# Design review: a minibinder against a DUF309 domain-containing protein

The target was a DUF309 domain-containing protein, possibly a single domain of it. Its modelled binding site was mostly helical, combining nonpolar patches with histidines and arginines.

Target sequence: MYHKAYIQFLIHFHSDYDYFECHEVLEEHWKIKPRGEREQHWVGLIQIAVALYHHRRSNWNGAERMMRSALFILQNEKQHIEALGLEYSKLLLLLEERLYIIQNHDSYTTLFLPFADLNLEHQCIQLCKTEGLPWKETSSTPSEDIIHKHSRRNREDVINERDIQLQKRKQR

Starting binder, 79 residues: GEDEEDFVFNNPEIIEAFDDFLETKDIEKFKKKFTNPDEIKKIILSDKDFKVNPDDLDKVAKQVIELLKFFFPGLDDEQ

Computed backbone of the complex, before any changes:
């Protein structure tokens, strides 16, 4: 059984290509554990999504550095990635190929994670079908709101929440 | 803003620090430099292309740190 946050990450990653939400849902999950106990494979997966977010926007410096960091993290995470139902060796190969594409400033194309557990992919397909979402469709472009989502969120809510967290840290 | 994002991903000192981290794997050196508002302010003030009103410097430095944490989630995993 897979965590709901991981399923939501997979759905966004393969259905609407909302890499900002991929980052948000996995970061929230990653932070459930106390500091010092948080697992790095979640950070590696987040950084894949963030790299693709930048690649699609032609932010070459950000895309390259995020992909290199994701590869650095994931090269020691075989057991965790396999426990997440992904084909580890193929994943690393796809990420290295994407890094080469980014370094050459070649155009963004979609990237699909390599499923080793086909029951996991089937579960994601069924959830997408229930919600009327496509799965691995490449015939349409995500909306401008999705592509630039970090700029179009309500920053007031995000800033206020982070300010509260900063104040709590200072009072410790 | 997009101006802060452009600064974070195009500022030579920030780029060099990312490259140093990727070569040395020293996350603590990177965290110490890029979660400290005073260090970020120094980088902002030295940048010829990123113009910040002095009255906004503290606010912009905090925004830059939040962008760095957004793009590098490992920066939040403090001891």
């Amino acid at each position: 059984m897979y965590h709901k946050a991981y399923i939501q990450f997979l759905i966004h990653f393969h259905s609407d290509y909302d890499y900002f939400e991929c980052h948000e849902v996995l970061e929230e999950h990653w932070k459930i554990k106390p500091r010092g106990e948080r697992e790095q494979h979640w950070v590696g997966l987040i950084q894949i999504a963030v790299a693709l977010y930048h690649h699609r926007r032609s932010n070459w410096n950000g895309a390259e550095r995020m992909m290199r960091s994701a590869l650095f993290i994931l090269q020691n995470e075989k057991q965790h990635i396999e426990a997440l139902g992904l084909e580890y060796s193929k994943l690393l190969l796809l990420l290295e190929e994407r890094l080469y594409i980014i370094q050459n400033h070649d155009s963004y194309t979609t990237l699909f994670l390599p499923f080793a557990d086909l029951n996991l992919e089937h579960q994601c397909i069924q959830l997408c079908k229930t919600e009327g979402l496509p799965w691995k469709e490449t015939s349409s472009t995500p909306s401008e709101d999705i592509i630039h989502k970090h700029s179009r969120r309500n920053r007031e809510d995000v800033i206020n929440e982070r300010d509260i967290q900063l104040q709590k840290r200072k009072q410790r | 803003g997009e101006d802060e994002e452009d600064f974070v991903f195009n500022n030579p000192e920030i780029i060099e620090a990312f490259d140093d981290f990727l070569e040395t794997k020293d996350i603590e050196k990177f965290k110490k430099k890029f979660t400290n508002p005073d260090e970020i302010k120094k980088i902002i003030l030295s940048d010829k292309d990123f113009k910040v009103n002095p009255d906004d410097l503290d606010k912009v430095a905090k925004q830059v740190i939040e962008l760095l944490k957004f793009f590098f989630p490992g920066l939040d995993d403090e001891q």

All structures and binding effects described here were computed, and would need confirming by experiment.

In the starting model, binder helix 1 met target H54, R57 and N61, while helix 2 lay along target R65 and R68. The end of helix 5 set binder F70 and F71 against target F20, H23, V50 and H54, and the following tail reached target W30 through R38.

## Helix 1 and the nonpolar contacts

In step 1, E2->D had no appreciable effect on predicted binding. The glutamate in helix 1 had only grazed target S151, and the shorter aspartate grazed S151 and R57, keeping the same charge at the rim. The starting design was retained.

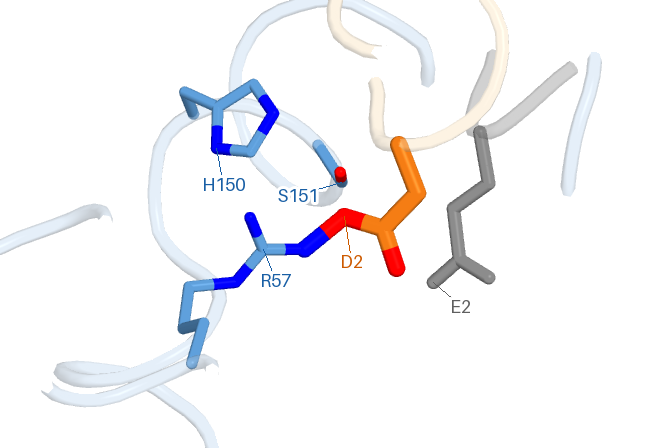
E2->D near target R57, H150 and S151, with the old side chain gray, the new one orange and target residues blue. Throughout, dashed lines are the polar contacts of just the one model drawn; some don't hold up in repeat predictions, and the text doesn't count them.

With F9->N + L22->E in step 2, predicted affinity fell. Binder F9 had rested on target H54 and G62, and binder L22 on target R65, R68 and S69. The variant could not be placed reliably and was dropped. Polar replacements may have cost nonpolar packing on helices 1 and 2, but neither could be blamed alone.

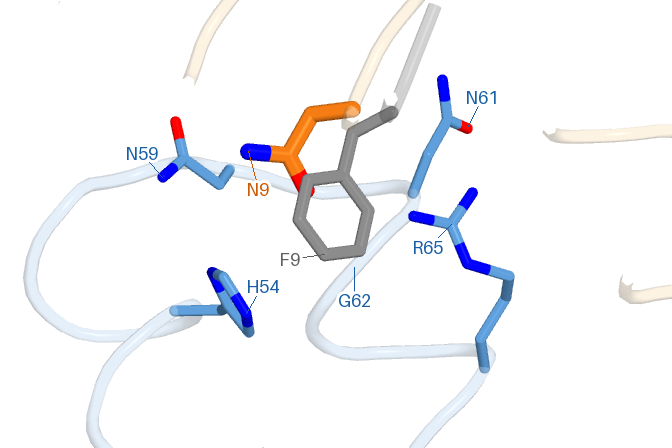
F9->N with target H54, N61, G62 and R65.

Step 3, E66->D + F70->T, was computed to be unfavorable for binding. In helix 5, E66 had no lasting partner, whereas F70 lay against target F20 and H23. Losing the ring seemed the likelier cause, although the substitutions came together and yielded no dependable pose. Neither was kept.

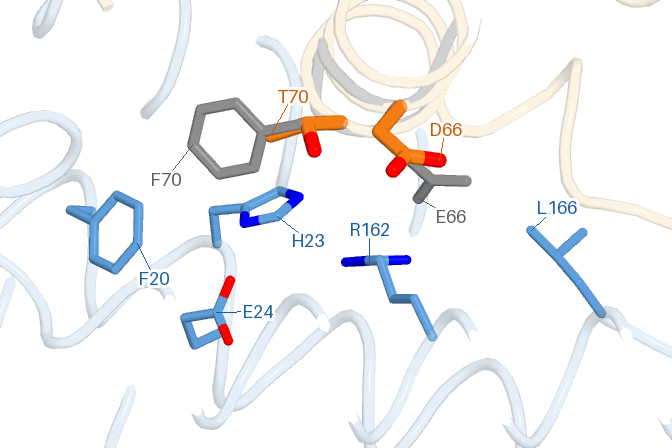
E66->D + F70->T laid onto the earlier pose, with target F20, H23, E24, R162 and L166.

Introduced in step 4, E5->A impaired predicted binding. The helix 1 glutamate had formed a salt bridge with target R57 and hydrogen bonds with N59 and H150. Alanine could supply none of these, which probably explained why its placement became uncertain. E5 stayed.

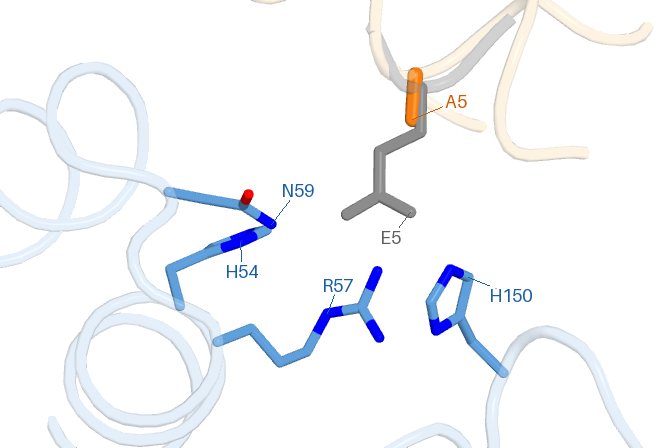
E5->A laid onto the earlier pose, with target H54, R57, N59 and H150.

## Helix 5, the tail and their surroundings

With D76->N + E78->R in step 5, predicted affinity stayed about where it was. Binder D76 had made a salt bridge with target K31 and a backbone hydrogen bond with R35, but also sat near the like-charged E27. The pose shifted and the asparagine held no steady contact, while binder position 78 still only brushed target R35. Lost attraction and relieved repulsion may have cancelled. The pair was not adopted.

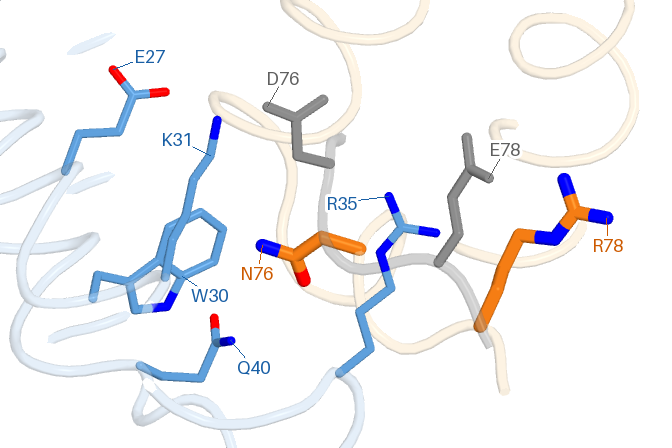
D76->N + E78->R with target E27, W30, K31 and R35.

The predicted effect of step 6, G1->S + F70->W, was favorable, and this became the best design so far. Tryptophan preserved the phenylalanine's packing on target F20 and H23 and its backbone hydrogen bond to H23. It also reached target V50 and H150 and added hydrogen bonds to H23 and E24, while binder F9 gained packing against target N61. A larger ring bearing an NH donor appeared to suit this partly polar pocket. Binder S1 merely skimmed target S151, where glycine had no stable contact, so W70 was the more plausible contributor, though it was not tested alone.

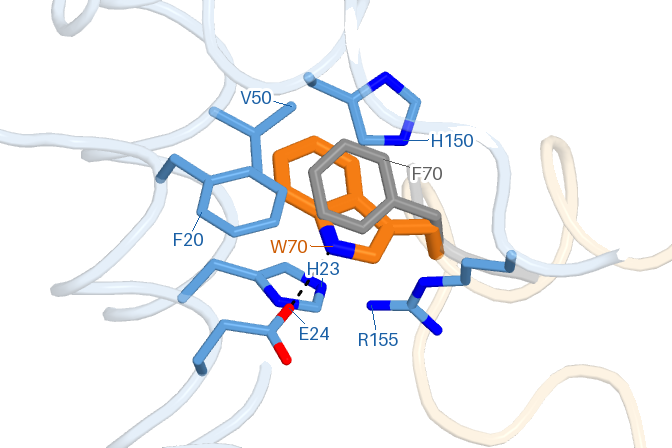
F70->W among target F20, H23, E24, V50 and H150.

When introduced into that design in step 7, F18->E + G74->V weakened predicted binding. F18 in helix 2 had leaned on target R65 and M66, and G74 in the tail had lightly touched target W30. No reliable pose emerged, leaving it unclear whether the lost ring, the new charge or the branched valine was responsible. Both substitutions were discarded.

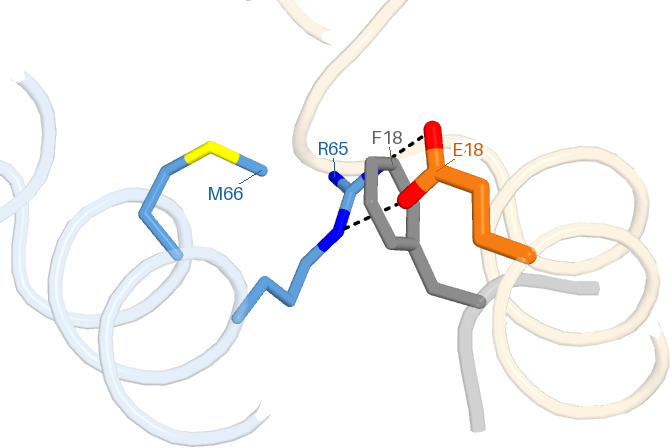
F18->E beside target R65 and M66.

With K59->E in step 8, modelled affinity held about level. The helix 5 lysine had no consistent partner and the glutamate scarcely reached target I159, so the charge reversal probably lay too far out to matter. It was not carried forward.

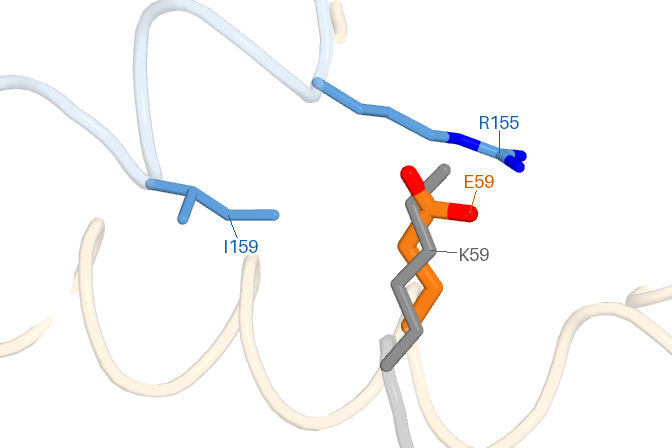
K59->E near target R155 and I159.

Step 9, G74->E, was favorable for predicted binding and joined the best design so far. Where glycine had only brushed target W30, glutamate packed against V43. Binder F71 gained a backbone hydrogen bond to target Q47, and binder I15 settled against target N61 and R65, although binder F18 lost touch with target M66. The longer side chain may have filled unused space and helped seat the neighboring backbone.

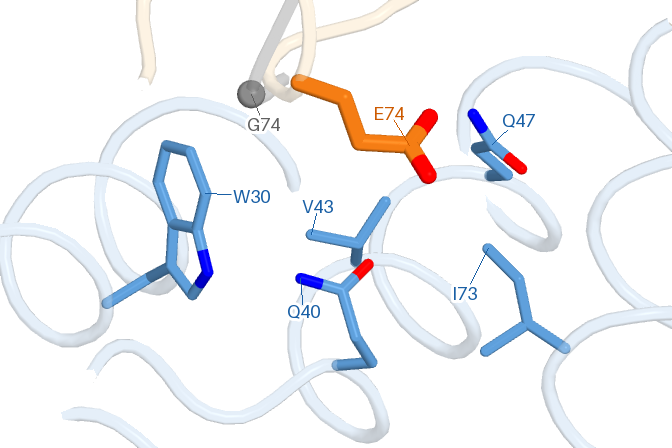
G74->E with target W30, Q40, V43 and Q47.

In step 10, F9->T + D76->E made little difference to predicted binding, and neither was kept. Threonine barely reached target H54, N61 and G62, which phenylalanine had covered. Binder E76 retained the backbone hydrogen bond to target R35, but touched K31 without a salt bridge and approached the like-charged E27. Elsewhere, binder W70 gained target Y53 and binder I15 lost target R65. The contacts did not explain why these losses were tolerated.

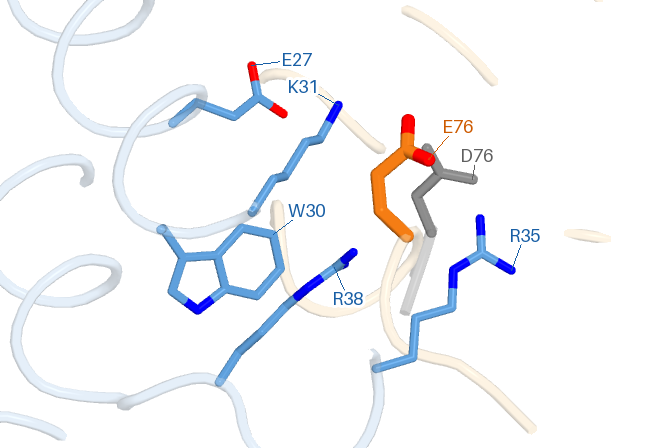
D76->E with target E27, K31, R35 and R38.

## Helix 2 and the flanking contacts

With D19->N in step 11, predicted affinity fell sharply. The helix 2 aspartate had formed salt bridges with target R65 and R68, whereas asparagine, similar in size but neutral, engaged neither. Other contacts rearranged: binder L22 left target R65 and gained F72, and the backbone hydrogen bond of binder F9 moved from target N61 to R65. The negative charge apparently held this helix in register against the arginines. D19 stayed.

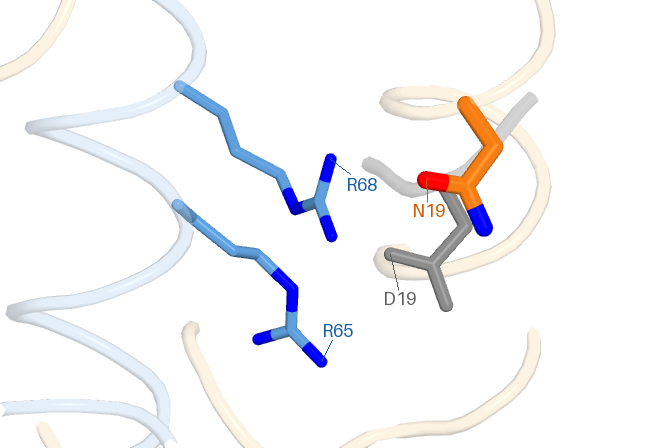
D19->N beside target R65 and R68.

Step 12 repeated K59->E, now alongside binder E74, and the computed effect was neutral. Neither side chain made lasting contact with the target, and binder I15 parted from target R65 at no evident cost. K59 was retained.

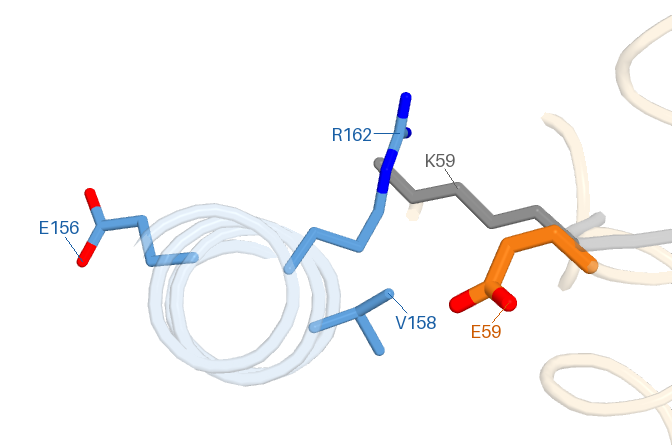
K59->E near target E156, V158 and R162.

Introduced in step 13, F18->W impaired modelled binding and was dropped. Tryptophan kept the contact with target R65 and added M66, but binder I15 came away from target N61 and R65. The bulkier ring may have kept the adjacent helical turn from settling.

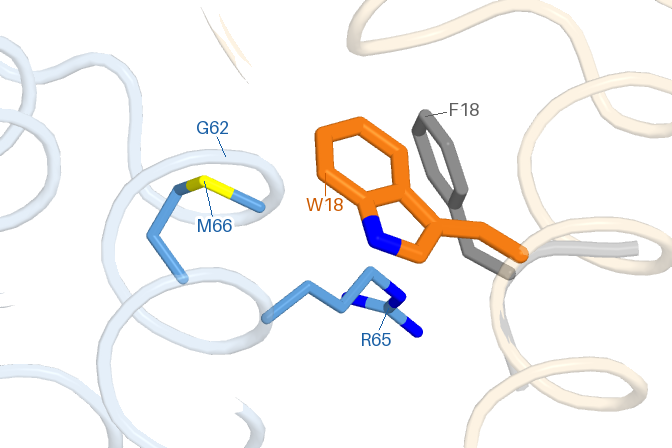
F18->W with target G62, R65 and M66.

With F18->H in step 14, predicted affinity rose greatly, making this the best design so far. Histidine still lay against target R65 and now also hydrogen-bonded to it. Binder F9 gained packing on target R65 and M66, and binder F21 reached target F72. In exchange, target N61 lost its hydrogen bond with the binder F9 backbone and its contact with binder I15, and binder L22 left target R65. A compact ring able to accept a hydrogen bond seemed to suit the arginine better than phenylalanine or tryptophan did.

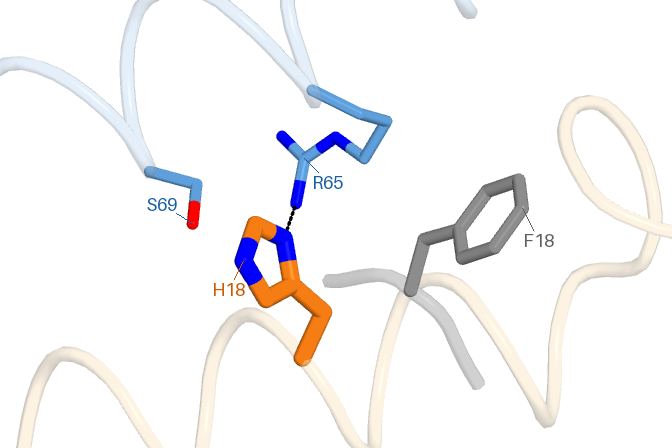
F18->H beside target R65 and S69.

The predicted effect of step 15, F71->M, was unfavorable. In helix 5, methionine kept the backbone hydrogen bond to target Q47 and the packing on M66, but lost V50 and H54. The pose shifted, separating binder F21 from target F72 and bringing the binder's own K31 near the like-charged target R35. A flexible chain probably could not replace the broad, rigid ring, despite new packing by binder W70 and P73. F71 stayed.

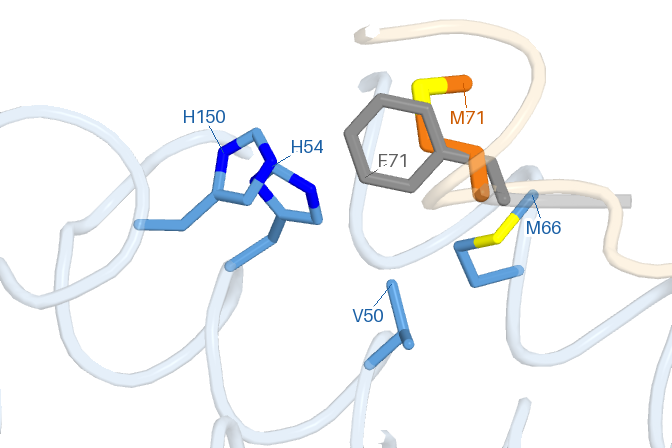
F71->M among target V50, H54, M66 and H150.

In step 16, E2->D + K62->E left predicted binding essentially unchanged. Binder D2 formed a salt bridge with target R57, which the glutamate had only grazed, and a hydrogen bond with target S151. Position 62 in helix 5 had no steady partner either way. The new bonds may have been too exposed to add much, and the pair was not kept.

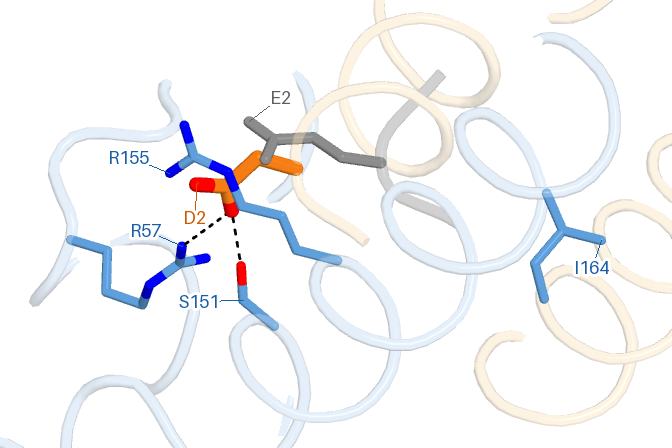
E2->D near target R57, S151 and R155.

## The interface as a whole

The best design overall came from step 14 and carried G1->S + F18->H + F70->W + G74->E. Its predicted binding was far better than that of the start, and its interface was modelled with confidence.

Final binder: SEDEEDFVFNNPEIIEAHDDFLETKDIEKFKKKFTNPDEIKKIILSDKDFKVNPDDLDKVAKQVIELLKWFFPELDDEQ

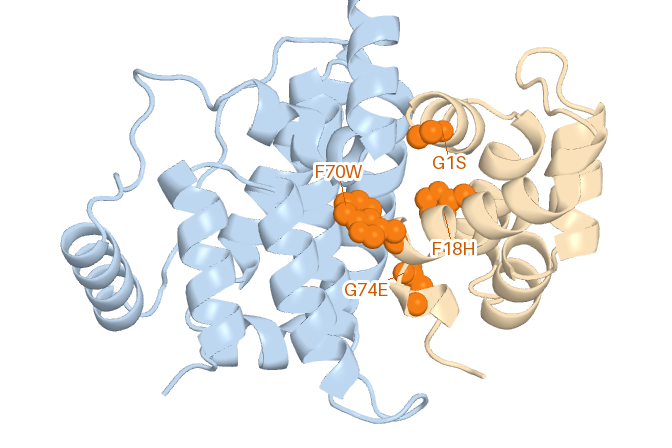
The final complex, with the target pale blue, the binder pale orange and side chains that differ from the start as orange spheres.

The predictions favored acidic binder residues facing the target's arginines: E5 against R57 and, above all, D19 against R65 and R68. They also favored rings matched to their surroundings, with a small polar histidine at binder position 18 beside target R65, tryptophan at 70 by target F20, H23 and E24, and phenylalanine at 71 over target V50, H54 and M66. At binder position 74 they preferred glutamate to glycine, and in the final model it hydrogen-bonded to target Q47.

They argued against removing the binder's charge at 5 or 19, enlarging the ring at 18, or exchanging the ring at 71 for methionine. Threonine at 70 and glutamate at 18 or 22 were suspect, as were asparagine at 9 and valine at 74, but all were seen only in pairs. The substitutions tried at binder positions 2, 59, 62, 76 and 78 made little predicted difference.